Designing a minibinder against a bacterial DUF4286 family protein

How can a small helical protein hold on to a surface that mixes nonpolar side chains, charged groups and exposed backbone? Covering nonpolar patches can help, but polar groups cut off from water need new partners. A site on a bacterial DUF4286 family protein poses this problem to an 83-residue minibinder.

Target sequence: MVSYEVRVEVREDLMPDFERYMTGKHLPEILATGCFQAIRFERREDGAYRSRYEAASRADLDRYLSDHTPRFRADFMAHFPEGCTVSREVWDELARFS

Starting binder: SKEFAKRITNRILELFEQLGEIRKEEHHHHHHHHHHHHHLIKEILDAIKSLLEMLRKSKGVSEDMLKNLYSYYEDEMEIFRKR

Co-folded model of the target and the binder:
Amino acid sequence: MVSYEVRVEVREDLMPDFERYMTGKHLPEILATGCFQAIRFERREDGAYRSRYEAASRADLDRYLSDHTPRFRADFMAHFPEGCTVSREVWDELARFS
Amino acid sequence: SKEFAKRITNRILELFEQLGEIRKEEHHHHHHHHHHHHHLIKEILDAIKSLLEMLRKSKGVSEDMLKNLYSYYEDEMEIFRKR
């Protein structure tokens, strides 16, 4: 399992619109691509945000990054042209305990 | 101007979308002429880079927007270099 992590720092006045956009449109549409088994959208106590996309394989993540991210990034930039700082990381899952 | 910067930004976003569509088509067609699409992808990336430089010099968009767009370009170049 490979996890794709996107962190977003959002200007305070945009937070309600950002949360509404992410949960109502952006993340549901990304899930609908079939590239990910699950998406978790989280907020840190200080107001920073994180989306964690769980892909079954690196190939699924690579397909998403190649074929789909361009249109989703374009849509994001159209809705939030300023006030958002984005970073991205990829994680390999080494173990899972429950 | 803001209108000029907005038009350039929209064009950059359109080029990113075209890039994704070309790659998606390659996956569906089993890459009979893979070398041909490689050249087209490079032309699109070069156009994006040129428009990014114009946008930066115009000073018509926020630093956040420029940072995000350059980061997207670097990601697409990395995919391109891997192939």

All structures and binding effects here are computed, and experiments would be needed to confirm them. Each mutant is made from and compared with the template, the best design so far. Residues belong to the binder unless marked as the target's.

1. Problem: In helix 1, G20 grazes target S66, D67 and P70, while R23 rests on target S66. Would G20→Q + R23→T be expected to raise or lower binding? Solution: Lower it, most likely. Q20 hydrogen-bonds to the backbone of target S66 and D67, and T23 still meets target S66. However, E17 leaves target R71 and A74, so the helix may sit less well.

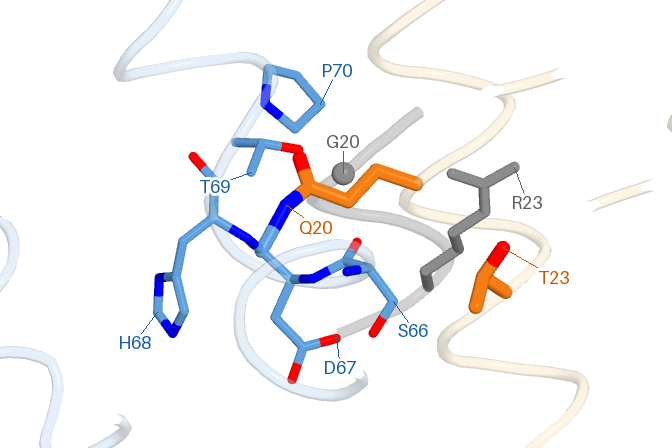
G20→Q + R23→T near target S66, D67 and P70, with old side chains gray, new ones orange and target residues blue. In every panel, a dashed line is a polar contact in that particular model; the text counts only contacts that most of the models share.

2. Problem: L13 (helix 1) lies against target A74 and M77, and D75 (helix 3) forms salt bridges with target R73 and R88. Following L13→S + D75→I, how does the binder compare? Solution: It is predicted to bind far worse, with no reliable placement. Losing nonpolar cover, the arginines' acidic partner, or both could be responsible.

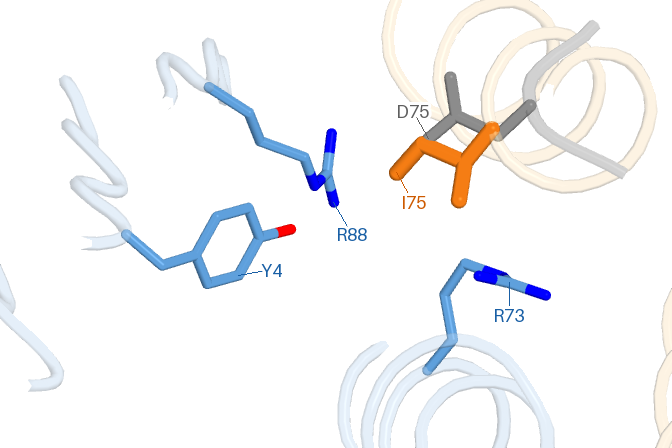
D75→I beside target R73 and R88.

3. Problem: R23 contacts target S66, and E76 (helix 3) brushes target T69, P70 and R73. Would R23→E + E76→D make the binder better? Solution: Probably not; it looks much worse and yields no trustworthy complex. E23 may repel target D67, or the shorter D76 may lack reach.

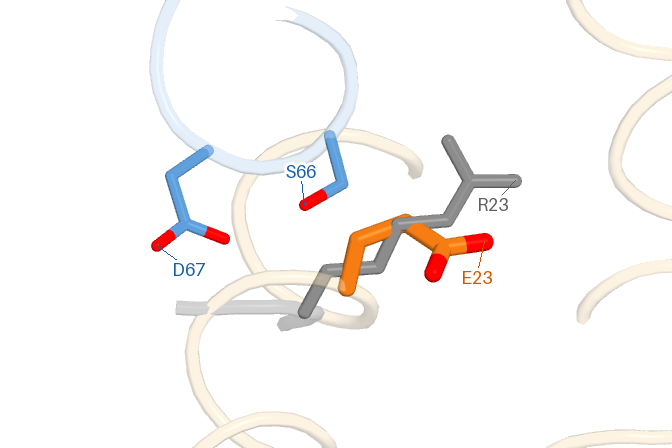
R23→E near target S66 and D67.

4. Problem: Y72 (helix 3) sits against target R73 and M77. Is the Y72→R version a better binder? Solution: No, it is predicted to be far poorer, and its position is uncertain. Arginine probably covers the methionine poorly while bringing positive charge toward target R73.

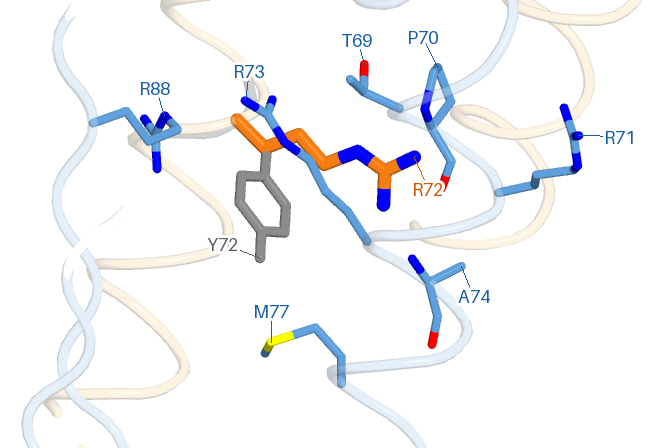
Y72→R, overlaid on the template's pose, near target R73, M77 and R88.

5. Problem: R11 (helix 1) has no lasting target contact, while M65 (helix 3) touches target M77 and P81. Should R11→E + M65→K raise or lower binding? Solution: Lower it, the prediction says. E11 stays clear of the target, K65 keeps only target M77, and D64 loses its hydrogen bond to the backbone of target G83. Lysine may suit this nonpolar patch poorly, though R11→E could contribute.

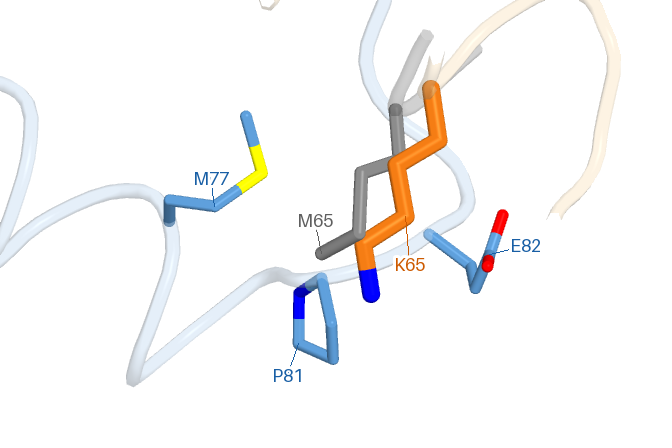
M65→K by target M77, P81 and E82.

6. Problem: L13 meets target A74 and M77, and E17 (helix 1) meets target R71 and A74. Where does L13→F + E17→Y leave the binder? Solution: Its predicted binding is comparable. F13 also reaches target A78, while Y17 keeps only target R71, and S71 and D75 lose their links to target R88. Gains and losses may cancel.

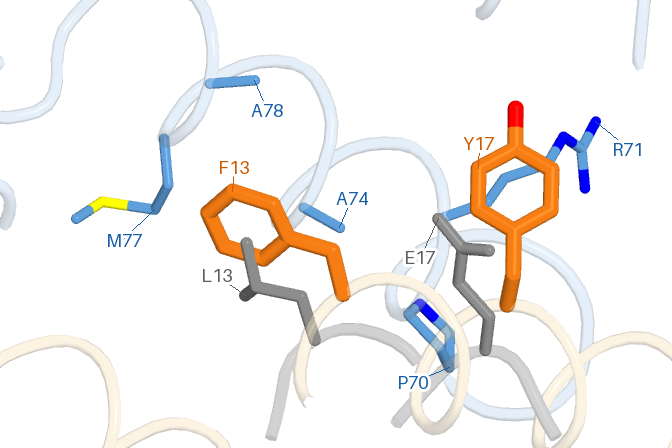
L13→F + E17→Y near target R71, A74, M77 and A78.

7. Problem: G20 hardly reaches target S66, D67 and P70, and H27 (helix 1) hydrogen-bonds to target D67. Would G20→S + H27→R improve the binder? Solution: Probably, yes, and this mutant becomes the template. S20 settles against target D67 and P70, while R27 lies along target R63 and forms a salt bridge with target D67. Charge pairing and a closer fit are both plausible causes.

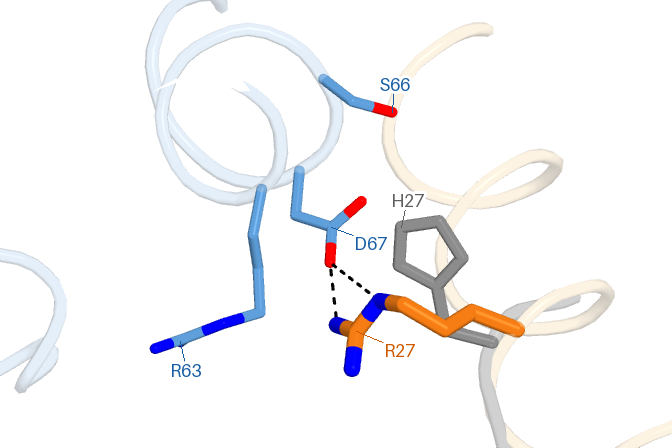
H27→R near target R63, S66 and D67.

8. Problem: E76 only skims target T69 and P70. Is the E76→L version the better binder? Solution: No, it is predicted to be much poorer, with no dependable binding position. Such slight contacts do not explain this, though the acid may help offset the target's nearby positive charge.

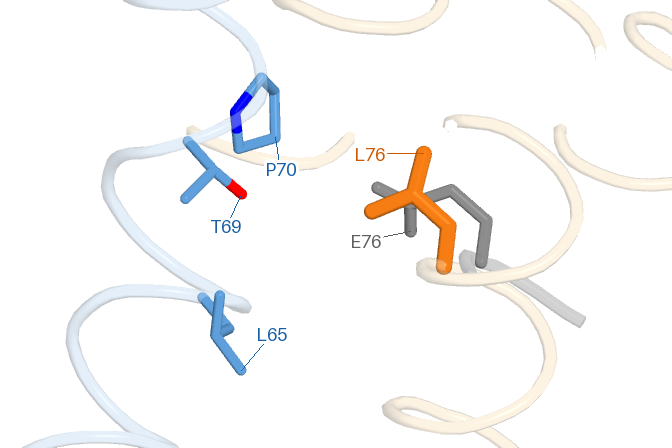
E76→L near target L65, T69 and P70.

9. Problem: Y72 now rests against target R73, M77 and R88. Would Y72→F be expected to raise or lower binding? Solution: Raise it greatly, by prediction, so this becomes the template. F72 contacts target R73, M77 and V86. In helix 1, L13 gains target A78, and F16 and L19 reach target P70. Only a hydroxyl is removed, which suggests that it is costly to bury and that the bare ring seats better.

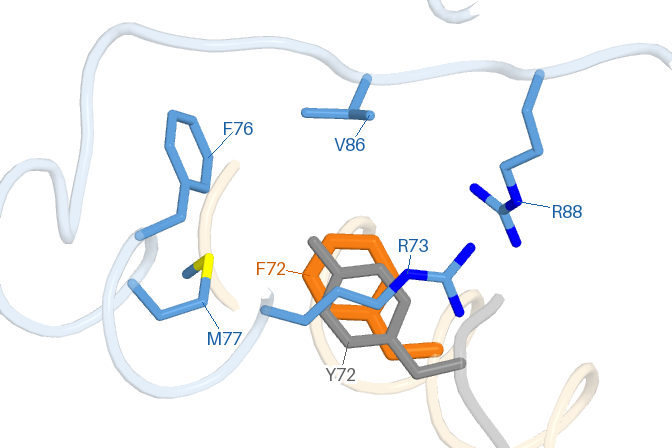
Y72→F among target R73, F76, M77, V86 and R88.

10. Problem: R56 (helix 2) makes no persistent target contact. Following R56→K, how does the binder compare? Solution: It is expected to bind comparably. F72 slips off target V86, but K56 keeps the charge and stays outside the interface, which likely explains the tolerance.

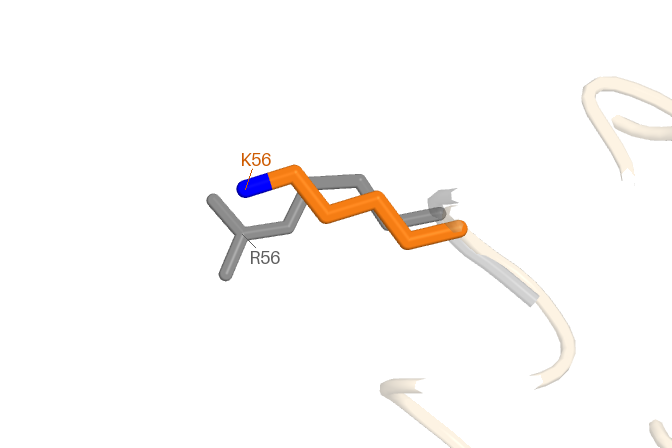
R56→K, with no target residue close enough to draw.

11. Problem: L13 covers target A74, M77 and A78, and F72 covers target R73, M77 and V86. Would L13→F + F72→D make the binder better? Solution: Probably not; it looks far worse. D72 forms salt bridges with target R73 and R88 but abandons target M77 and V86, and F13 misses target A78. Since an earlier mutant tolerates F13, the lost ring at 72 is the likelier cause.

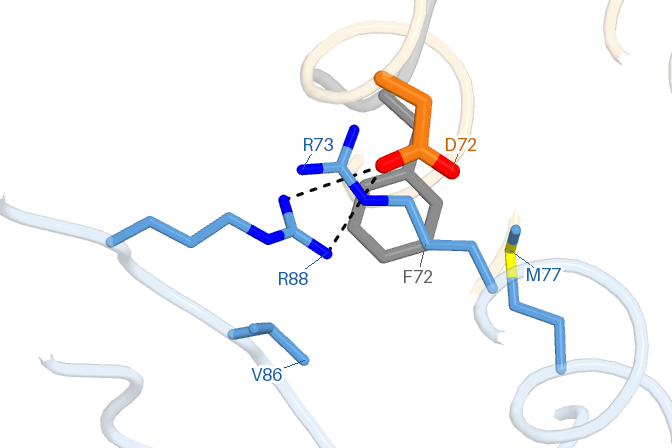
F72→D near target R73, M77, V86 and R88.

12. Problem: K24 (helix 1) leans on target D67. Is the K24→Q version a better binder? Solution: No, they are predicted to be on par. Q24 keeps that contact and hydrogen-bonds to the same residue's backbone, so a positive charge seems dispensable here.

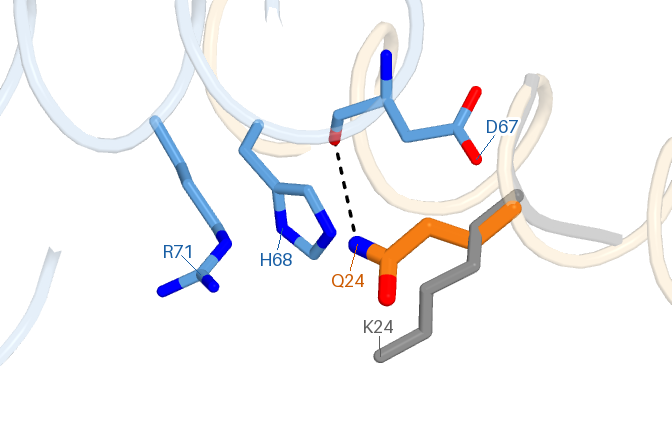
K24→Q near target D67, H68 and R71.

13. Problem: M65 rests on target M77 and P81. Should M65→A raise or lower binding? Solution: Neither; it would likely leave binding about unchanged. A65 scarcely reaches either residue, suggesting that this packing adds little. Any harm from the earlier lysine would then owe more to charge than to lost contact.

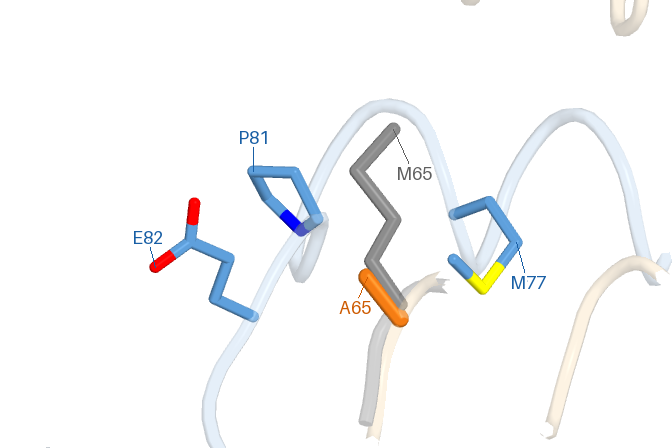
M65→A by target M77, P81 and E82.

14. Problem: N68 (helix 3) touches target M77 and hydrogen-bonds to the backbone of target C84 and V86, while F72 covers target R73, M77 and V86. How does N68→A + F72→E compare with the template? Solution: It is predicted to bind far worse and finds no convincing fit. Backbone hydrogen bonding and aromatic packing are stripped away together, so either loss could matter.

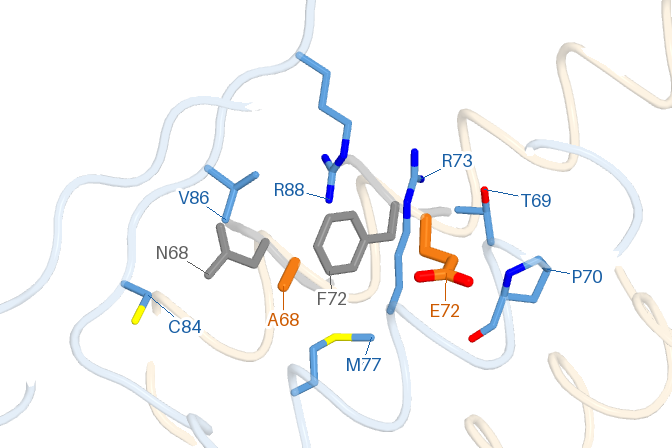
N68→A + F72→E near target R73, M77, C84 and V86.

15. Problem: R23 lies on target S66, and F72 on target R73, M77 and V86. Would R23→Q + F72→Q improve the binder? Solution: Probably not; it looks much worse, with no credible complex. Even an uncharged polar side chain may be a poor substitute for the ring, although R23→Q could share the blame.

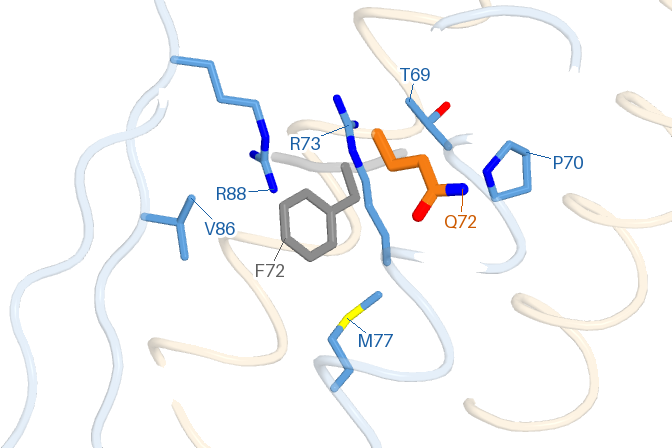
F72→Q near target R73, M77, V86 and R88.

16. Problem: L19 (helix 1) contacts target P70. Is the L19→F version the better binder? Solution: No, it is predicted to be far poorer. F19 still meets target P70, but F16 loses that contact and S71 loses its backbone hydrogen bond to target R88. The larger ring may crowd its neighbors, though the contacts hardly explain so large a drop.

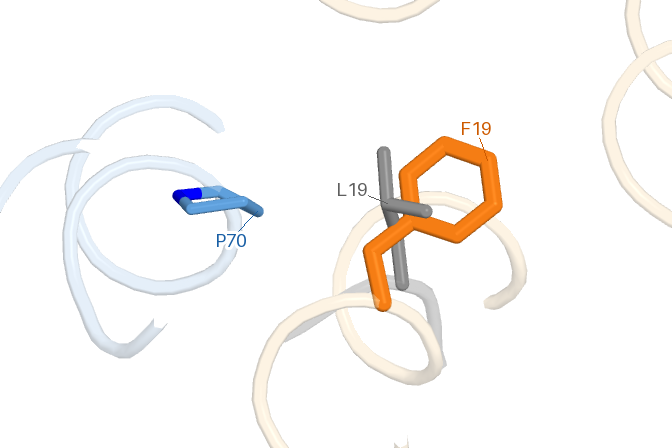
L19→F beside target P70.

17. Problem: L69 (helix 3) presses on target M77. Would L69→I be expected to raise or lower binding? Solution: Neither; binding would likely stay about the same. I69 retains target M77, which F16 gains and N68 loses. A similarly sized nonpolar side chain apparently serves as well.

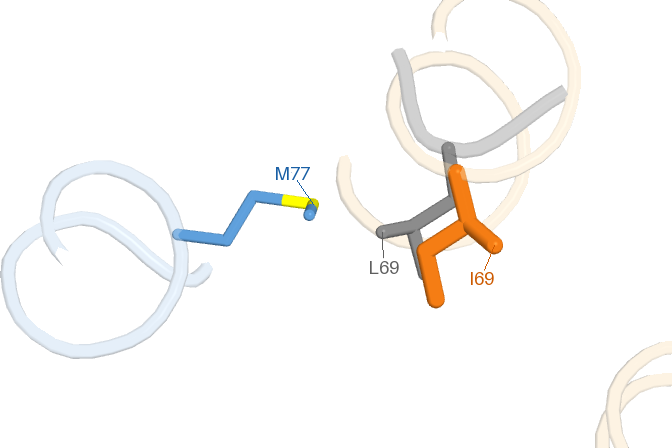
L69→I beside target M77.

The best design overall is mutant 9, which carries G20→S + H27→R + Y72→F and is predicted to bind far better than the starting binder.

Final binder: SKEFAKRITNRILELFEQLSEIRKEERHHHHHHHHHHHHLIKEILDAIKSLLEMLRKSKGVSEDMLKNLYSFYEDEMEIFRKR

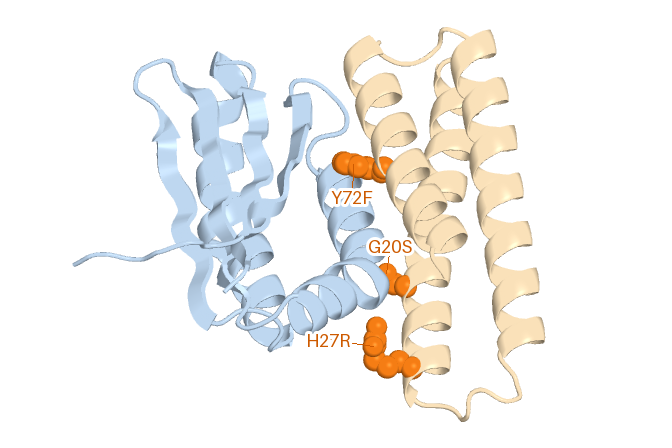
The whole final complex, with the target pale blue, the binder pale orange and side chains that differ from the start as orange spheres.

What does this target want? The predictions favor nonpolar cover from helices 1 and 3: L13 and L69 around target M77, F16 and L19 on target P70, and above all phenylalanine at 72. Around these, they favor keeping a small S20 near the target backbone, R27 paired with target D67, N68 bonded to the backbone of target C84 and V86, and the acids D75 and E76, which both pair with target R73 in the final model. Of these polar residues, only E76 is tested alone.

Positions 24, 56, 65 and 69 tolerate the single mutations tried. The predictions discourage polar or charged side chains at 72, phenylalanine at 19 and leucine at 76. Every mutant that replaces R23 also fares worse, though always with a second mutation present.